# Designing a minibinder against a Schitoviridae PF11753 family protein

This site poses a problem of mixed chemistry. Its helices expose aromatic and aliphatic side chains among lysines, arginine and aspartates, so a binder has to cover greasy surface without stranding the charges beside it. The target is a PF11753 family protein from Schitoviridae, possibly a single domain of it, and the binder has 65 residues. All structures and binding outcomes here are computed predictions, and none comes from an assay.

Target sequence: MNTDYIETKNTEFHSKHYETQGIEPIEYISSNKLDFNRGSIVKYAHRAGDKAGQEVLDIKKIIDYAMLLGFQEGIQINREDIIQLVNYRFDWIEKRK

Starting binder: MKQELYDKLKARLPDEEEDILEFRVAYFTLANEGLIGVSYDKKFTDEEILEIAESAHERHKFLAQ

Predicted complex (target, then binder):
């Protein structure tokens, strides 16, 4: 098993408008009183992969909202650390070919 | 859902996804009813909501380039 993520199939969980026993993003956001940027992270993470043609954009939105959240909260996001993380993850996925 | 707000959002952002428009309406409706709004300590006017949604939409279009 991959410890960094588990491979998934296209399943009902990521189908648009699928009703399940799960909690919709707005319910989670509401019950936890999440601000706009936190709520947006949740919304796009829940949706990621469900909209054909939007898959990459949804990932980019999550990343951008996470950076905005850090700036909003005064959390010191170090540019060099982020660059190293990006390089690490791309090197990791390329070695798996 | 607040249909009047949805219609205003759709008019302002005609190329935005209906799912996102619905999410925006639900979010700000709950915030203005105080179910989320404890953290904001204010109510948003329709124009403020439109401006926030438009700003996010323009940012998303930039990301899509």
């Amino acid at each position: 098993m991959n410890t960094d993520y588990i491979e998934t199939k296209n399943t009902e969980f990521h189908s648009k408008h699928y009703e399940t026993q799960g909690i919709e993003p707005i319910e989670y956001i509401s019950s936890n009183k999440l601000d706009f940027n936190r709520g947006s992270i949740v919304k796009y993470a829940h949706r990621a992969g469900d909209k054909a043609g939007q898959e990459v954009l949804d990932i980019k939105k999550i990343i951008d909202y996470a950076m905005l959240l850090g700036f909003q909260e005064g959390i010191q996001i170090n540019r060099e650390d982020i660059i190293q993380l990006v390089n690490y993850r791309f090197d990791w996925i390329e070695k798996r070919k | 859902m607040k249909q009047e707000l949805y219609d205003k959002l759709k008019a302002r952002l005609p190329d935005e996804e209906e799912d996102i428009l619905e999410f925006r309406v639900a979010y700000f409706t709950l915030a203005n009813e105080g179910l989320i709004g404890v953290s904001y300590d204010k109510k948003f006017t329709d124009e403020e909501i439109l401006e926030i949604a438009e700003s996010a939409h323009e940012r998303h279009k930039f990301l899509a380039q």

In the starting design, which is our first lead, binder helix 2 lies against target I26, I29, F36 and Y44, with binder E17 and D19 pairing with nearby positive charges. Binder helix 3 reaches the target stretch from L57 to L68. Substitutions are always in the binder.

## D to L at position 19, I to V at position 52

With this pair, binding is predicted to deteriorate versus the current lead. Binder D19, in helix 2, forms salt bridges with target K43 and R47, which leucine cannot do. Binder I52, in helix 3, rests on target F36, and valine is a carbon shorter. The mutant has no reliable pose, and either loss could matter.

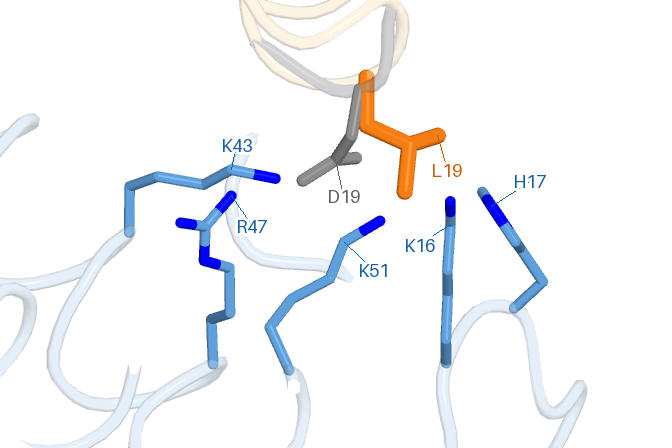
D to L at position 19, overlaid on the lead's pose near target K43, R47 and K51, with the old side chain gray, the new one orange and target residues blue. Dashes in these pictures mark polar contacts in a single prediction; only those that persist from model to model count as bonds in the text.

## L to V at position 63, A to K at position 64

This mutant behaves as a compromised binder in the prediction. Near the end of helix 3, binder L63 packs against target K61 and D64 and hydrogen-bonds through its backbone to target K60, while binder A64 touches target L57. Valine suits a helix less well, and lysine brings positive charge toward two target lysines. Without a dependable pose, both explanations remain conjecture.

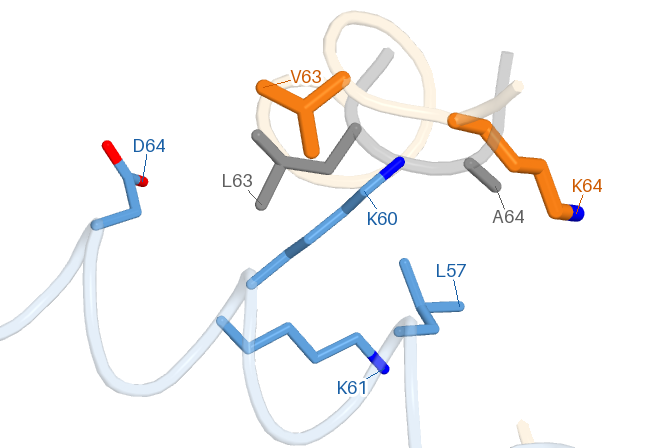
L to V at position 63 and A to K at position 64, beside target L57, K60, K61 and D64.

## F to E at position 23, L to D at position 63

For predicted binding, these substitutions are very harmful. Binder F23, in helix 2, lies against target I29 and K43. Both changes trade hydrophobic surface for a carboxylate that is costly to bury, and the one at 63 could also repel target D64. No convincing complex emerges.

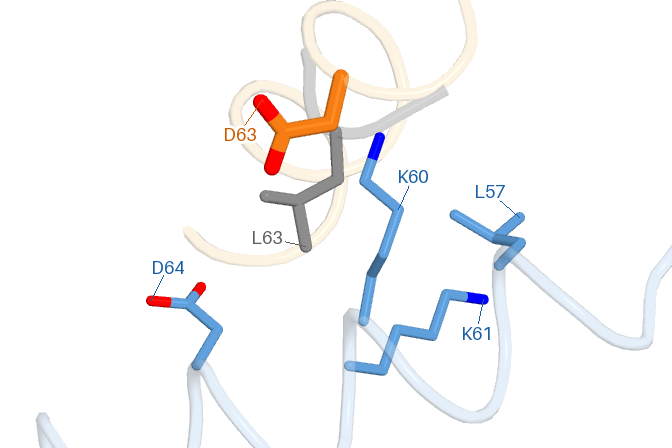
L to D at position 63, near target K60, K61 and D64.

## I to Q at position 20, Y to L at position 40

Modelled binding falls below that of the current lead. Binder I20 packs against target Y44, while binder Y40, in a loop, contacts target D35 and hydrogen-bonds to the backbone of target F36. Glutamine makes the first contact more polar, and leucine has no hydroxyl to offer the second. The pose is too uncertain to say which matters.

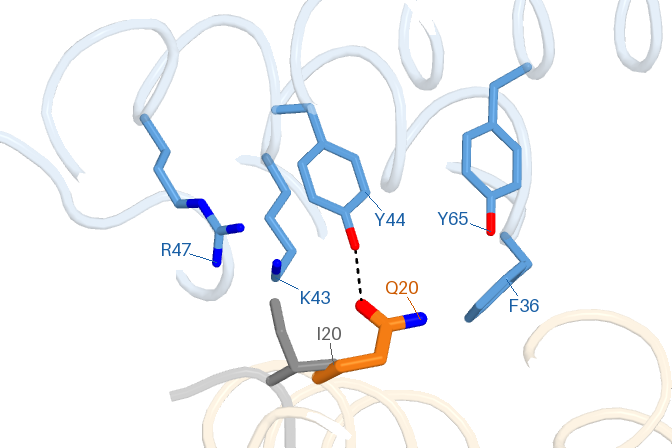
I to Q at position 20, near target K43, Y44 and R47.

## A to E at position 26, A to L at position 56

This mutant is predicted to be an improved binder and becomes the current lead. Binder E26 touches target I26 as alanine did. In helix 3, binder A56 only grazes target F36 and Y65, whereas leucine packs against target F36. Elsewhere, binder R24 leaves that ring to hydrogen-bond with target Y44, and binder Y27 and Y40 each lose a hydrogen bond to the target backbone. Better filling around target F36 is a plausible cause, though the substitutions arrive together.

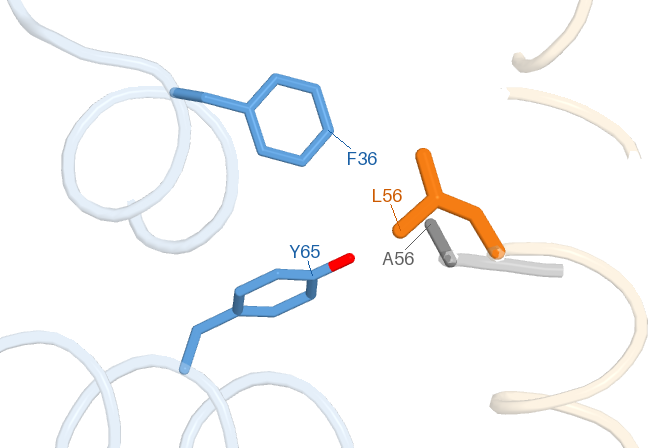
A to L at position 56, beside target F36 and Y65.

## V to I at position 38

For computed binding, this substitution is inconsequential, and the lead stays. Binder V38, in a loop, only brushes target K33, and isoleucine finds no persistent contact. The extra carbon apparently has nothing to cover.

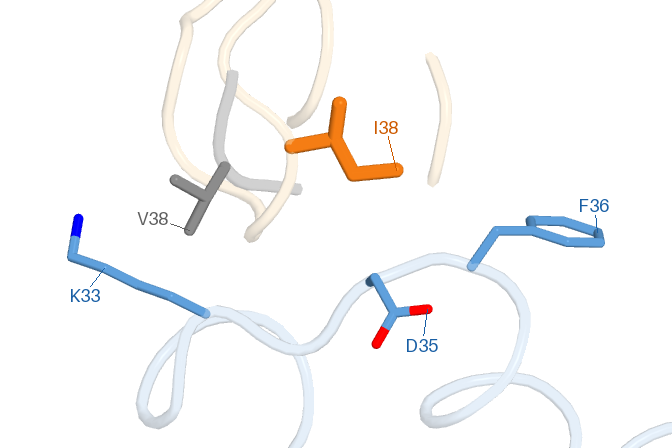
V to I at position 38, near target K33, D35 and F36.

## E to N at position 26

Binding is predicted to hold steady, so glutamate is kept. Asparagine touches target I26 just as glutamate does. The negative charge therefore seems dispensable, as one might expect against an aliphatic partner.

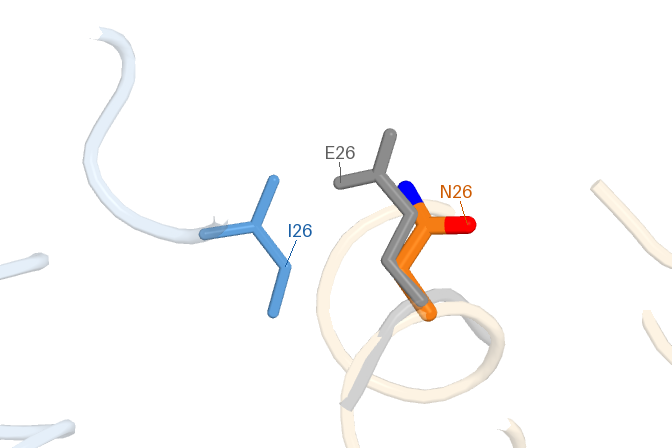
E to N at position 26, beside target I26.

## I to L at position 20, L to W at position 63

The mutant comes out as a severely compromised binder in the model. Binder I20 now packs against target Y44 and R47, and leucine moves its branch point. Tryptophan is much bulkier than the leucine lying against target K61 and D64. Poor fit at either site is possible, but there is no trustworthy pose to inspect.

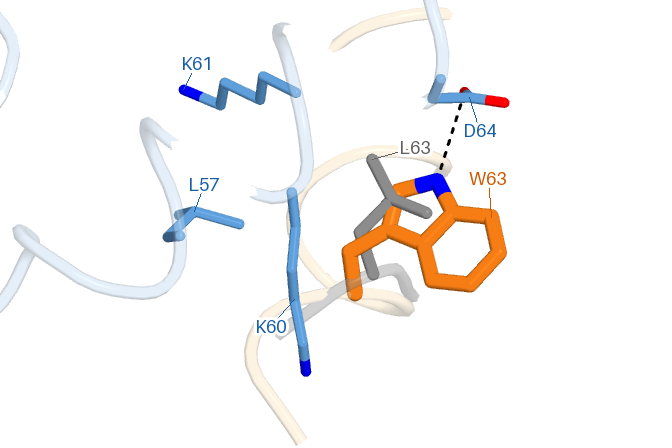
L to W at position 63, near target K60, K61 and D64.

## F to E at position 23, L to V at position 56

This pair is predicted to harm binding. Binder E23 makes a salt bridge with target K43 but gives up phenylalanine's packing against target I26 and I29. Meanwhile binder D19 loses its own bridge to target K43, and binder V56 still reaches target F36. The new ion pair seems merely to replace an old one, while hydrophobic cover shrinks.

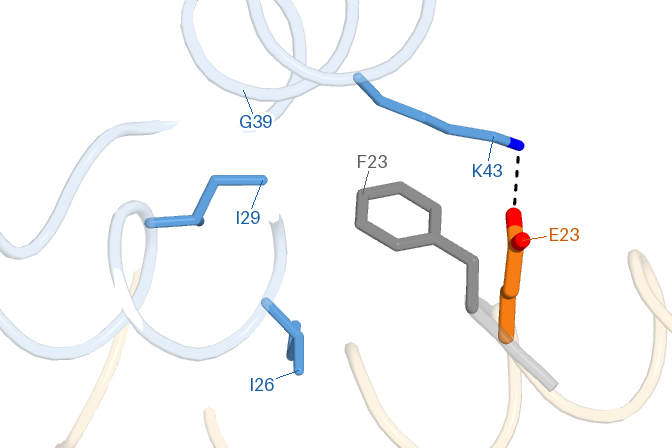
F to E at position 23, among target I26, I29 and K43.

## Y to K at position 27

Predicted binding weakens against the current lead. Binder Y27, in helix 2, spreads across target I29, D35 and F36 and hydrogen-bonds to the backbone of the last. Lysine keeps both interactions with target F36 and adds a hydrogen bond to target S40, but loses the other packing. A flexible, charged chain is probably a poor match for this largely hydrophobic patch.

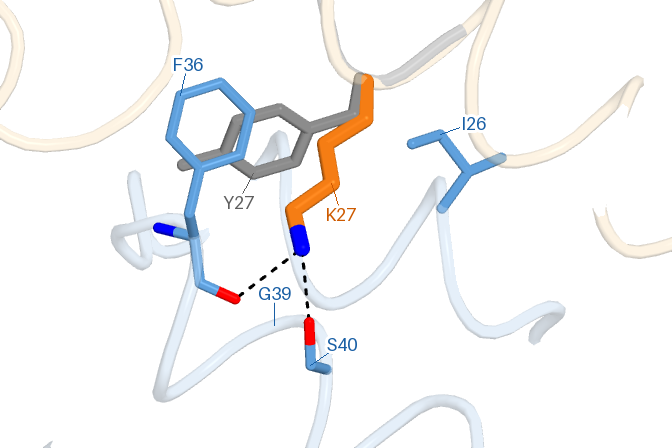
Y to K at position 27, with the old binder overlaid on the new pose, near target I26, F36 and S40.

## R to W at position 24

In the prediction, this mutant behaves as a better binder and takes over as the current lead. Binder R24, in helix 2, hydrogen-bonds to target Y44, whereas tryptophan packs against target F36. Binder F23 also gains contact with target S40, and binder Y27 recovers its hydrogen bond to the backbone of target L34, although helix 3 loses packing against target Y65. Covering an aromatic ring with an indole seems worth more here than arginine's hydrogen bond.

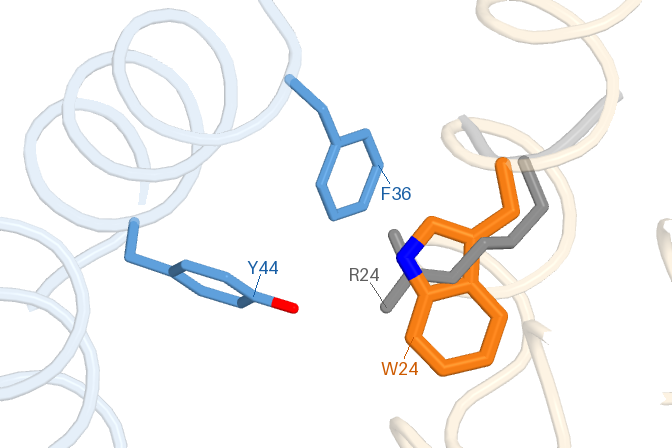
R to W at position 24, beside target F36 and Y44.

## D to Y at position 19

For modelled binding, this substitution is highly damaging. Tyrosine cannot reproduce aspartate's salt bridges with target K43 and R47, and the complex no longer has a reliable pose. Together with the earlier leucine mutant, this single change suggests that the position needs negative charge, small size or both.

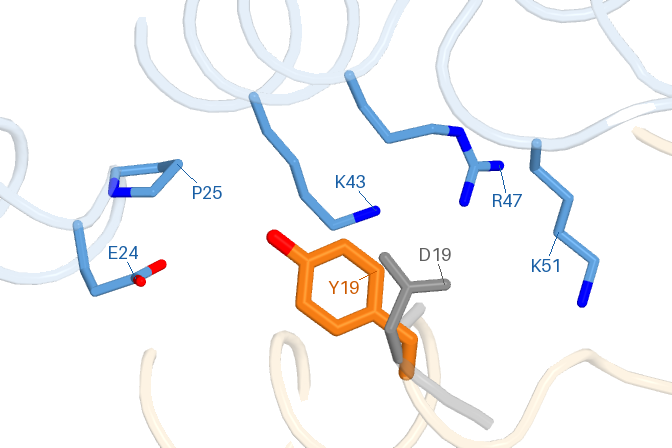
D to Y at position 19, near target K43, R47 and K51.

## Y to I at position 27, H to Y at position 60

Binding is predicted to improve, and both substitutions enter the current lead. Binder I27 keeps only the packing against target F36, losing tyrosine's hydrogen bonds. In helix 3, binder H60 touches only target K61, while tyrosine adds packing against target Y65 and hydrogen bonds to target Y44 and Y65. The backbone of binder G34 and G37 also picks up hydrogen bonds to target K33. The richer contacts at 60 are a likely source of the gain, but that change is not tested alone.

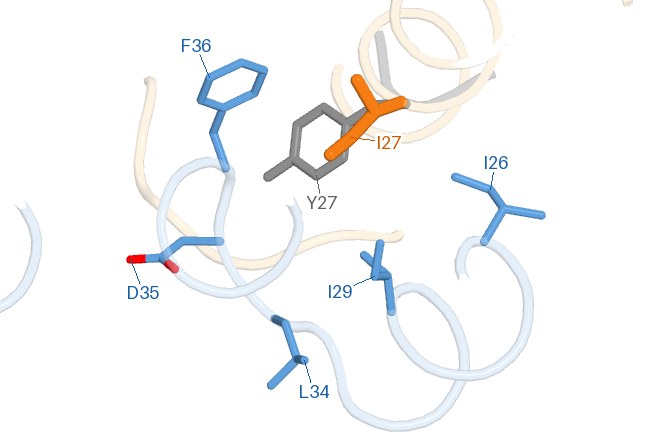
Y to I at position 27, near target I29, L34, D35 and F36.

## I to Y at position 27, L to F at position 63

This mutant is computed to be a much poorer binder. Binder Y27 regains target I29 and D35 and the hydrogen bond to the backbone of target F36. Binder F63 keeps its backbone hydrogen bond to target K60 but loses leucine's packing against target K61, and the bridge from binder E17 to target R47 disappears. Since earlier leads carry tyrosine at 27, I suspect the phenylalanine, without proof.

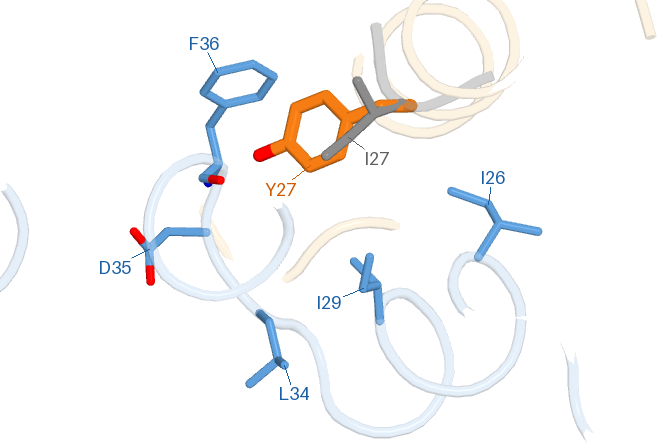
I to Y at position 27, facing target I29, D35 and F36.

## E to D at position 17, I to Y at position 27

The pair makes no real difference to predicted binding and is not kept. Binder E17, in a loop, pairs with target R47, and aspartate adds a salt bridge to target K51 and a hydrogen bond to target Q54. Binder Y27 recovers its broad packing and both hydrogen bonds to the target backbone, while binder G34 and G37 lose theirs to target K33. The gains and losses may cancel.

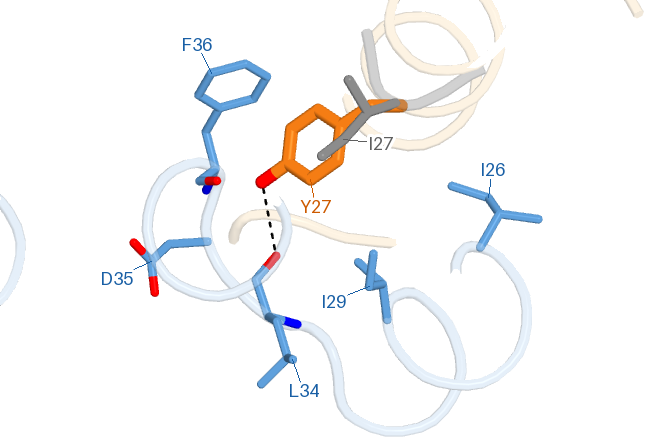
I to Y at position 27, alongside target L34, D35 and F36.

## I to Y at position 27, I to G at position 36

Computed binding improves, making this the current lead. Binder Y27 again covers target I29, D35 and F36 and hydrogen-bonds to the backbone of target L34 and F36. In the binder loop, I36 only skims target I29, K33 and L34, and glycine likewise scarcely reaches the target. Binder G37 loses its backbone hydrogen bonds to target K33 and L34. Glycine may relax the loop or make room for tyrosine, but the contacts do not settle this.

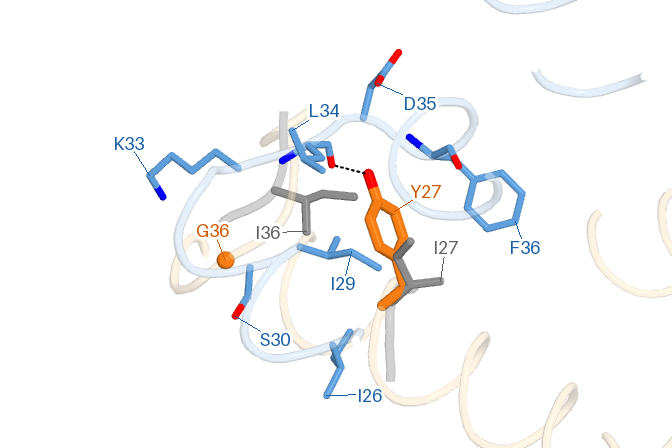
I to Y at position 27 and I to G at position 36, near target I29, K33, L34 and F36.

## I to G at position 20, L to E at position 63

The prediction shows a badly compromised binder, with no credible pose. Glycine removes the side chain that meets target Y44 and R47 and tends to destabilize a helix. Glutamate replaces leucine's hydrophobic contact with a negative charge near target D64. Either could be costly.

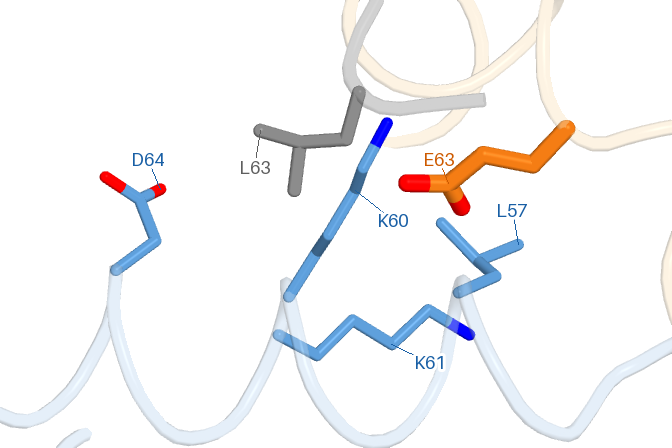
L to E at position 63, overlaid on the lead's pose near target K60, K61 and D64.

## I to E at position 20, F to L at position 28

For predicted binding, this pair is strongly detrimental. Binder E20 still touches target Y44, hydrogen-bonds to it and forms salt bridges with target K43, R47 and K61. However, binder L28 loses phenylalanine's contact with target F36, binder W24 slips off that ring too, and binder D19 loses target K43. The new ion pairs apparently fail to pay for the lost hydrophobic packing.

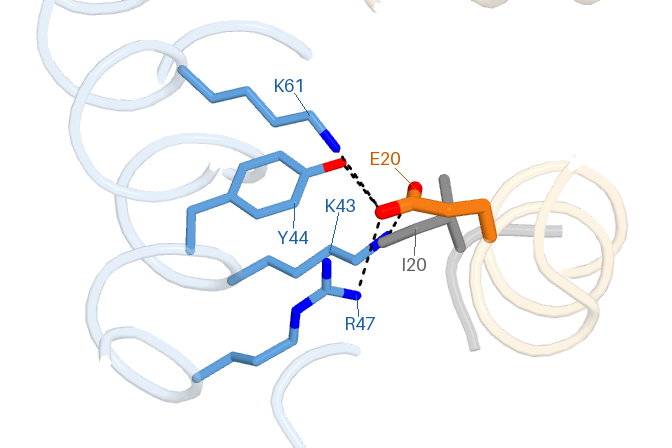
I to E at position 20, among target K43, Y44, R47 and K61.

## What this target wants from a binder

The best design is the lead from the substitutions at 27 and 36. It differs from the start by W24, E26, G36, L56 and Y60, with Y27 restored. It is predicted to bind far better than the starting design, and its interface is modelled with confidence.

Final binder: MKQELYDKLKARLPDEEEDILEFWVEYFTLANEGLGGVSYDKKFTDEEILEIAESLHERYKFLAQ

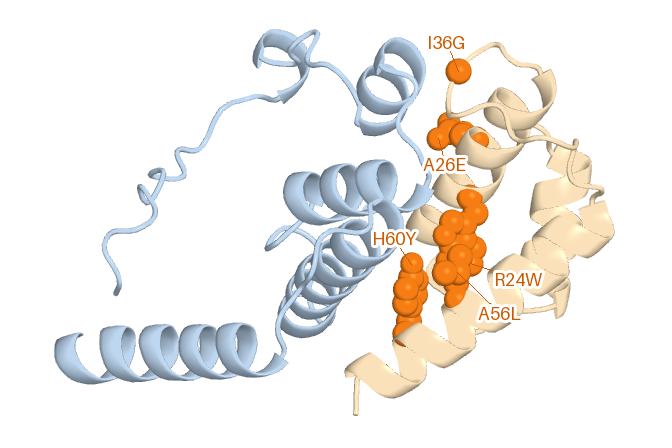
The final complex, with the target pale blue, the binder pale orange and the side chains that differ from the start shown as orange spheres.

The predictions favor surrounding target F36 with large hydrophobic side chains, here binder W24, Y27, F28 and L56. Tyrosine at 27 also satisfies the target backbone, though isoleucine can serve in one context. Binder F23 covers target I29, and binder Y60 supplies both a ring and hydrogen bonding for target Y44 and Y65. For target K43 and R47, the models favor aspartate at binder position 19, supported by either acid at 17.

They also favor keeping binder I20 and L63, since every mutant altering either fares worse, although always alongside a second substitution. Binder positions 26 and 38 tolerate the modest changes tried, and 36 needs no side chain. The things to avoid, on these predictions, are losing the aspartate at 19, putting lysine at 27, and giving up hydrophobic packing at 20, 23 or 28 in exchange for extra salt bridges.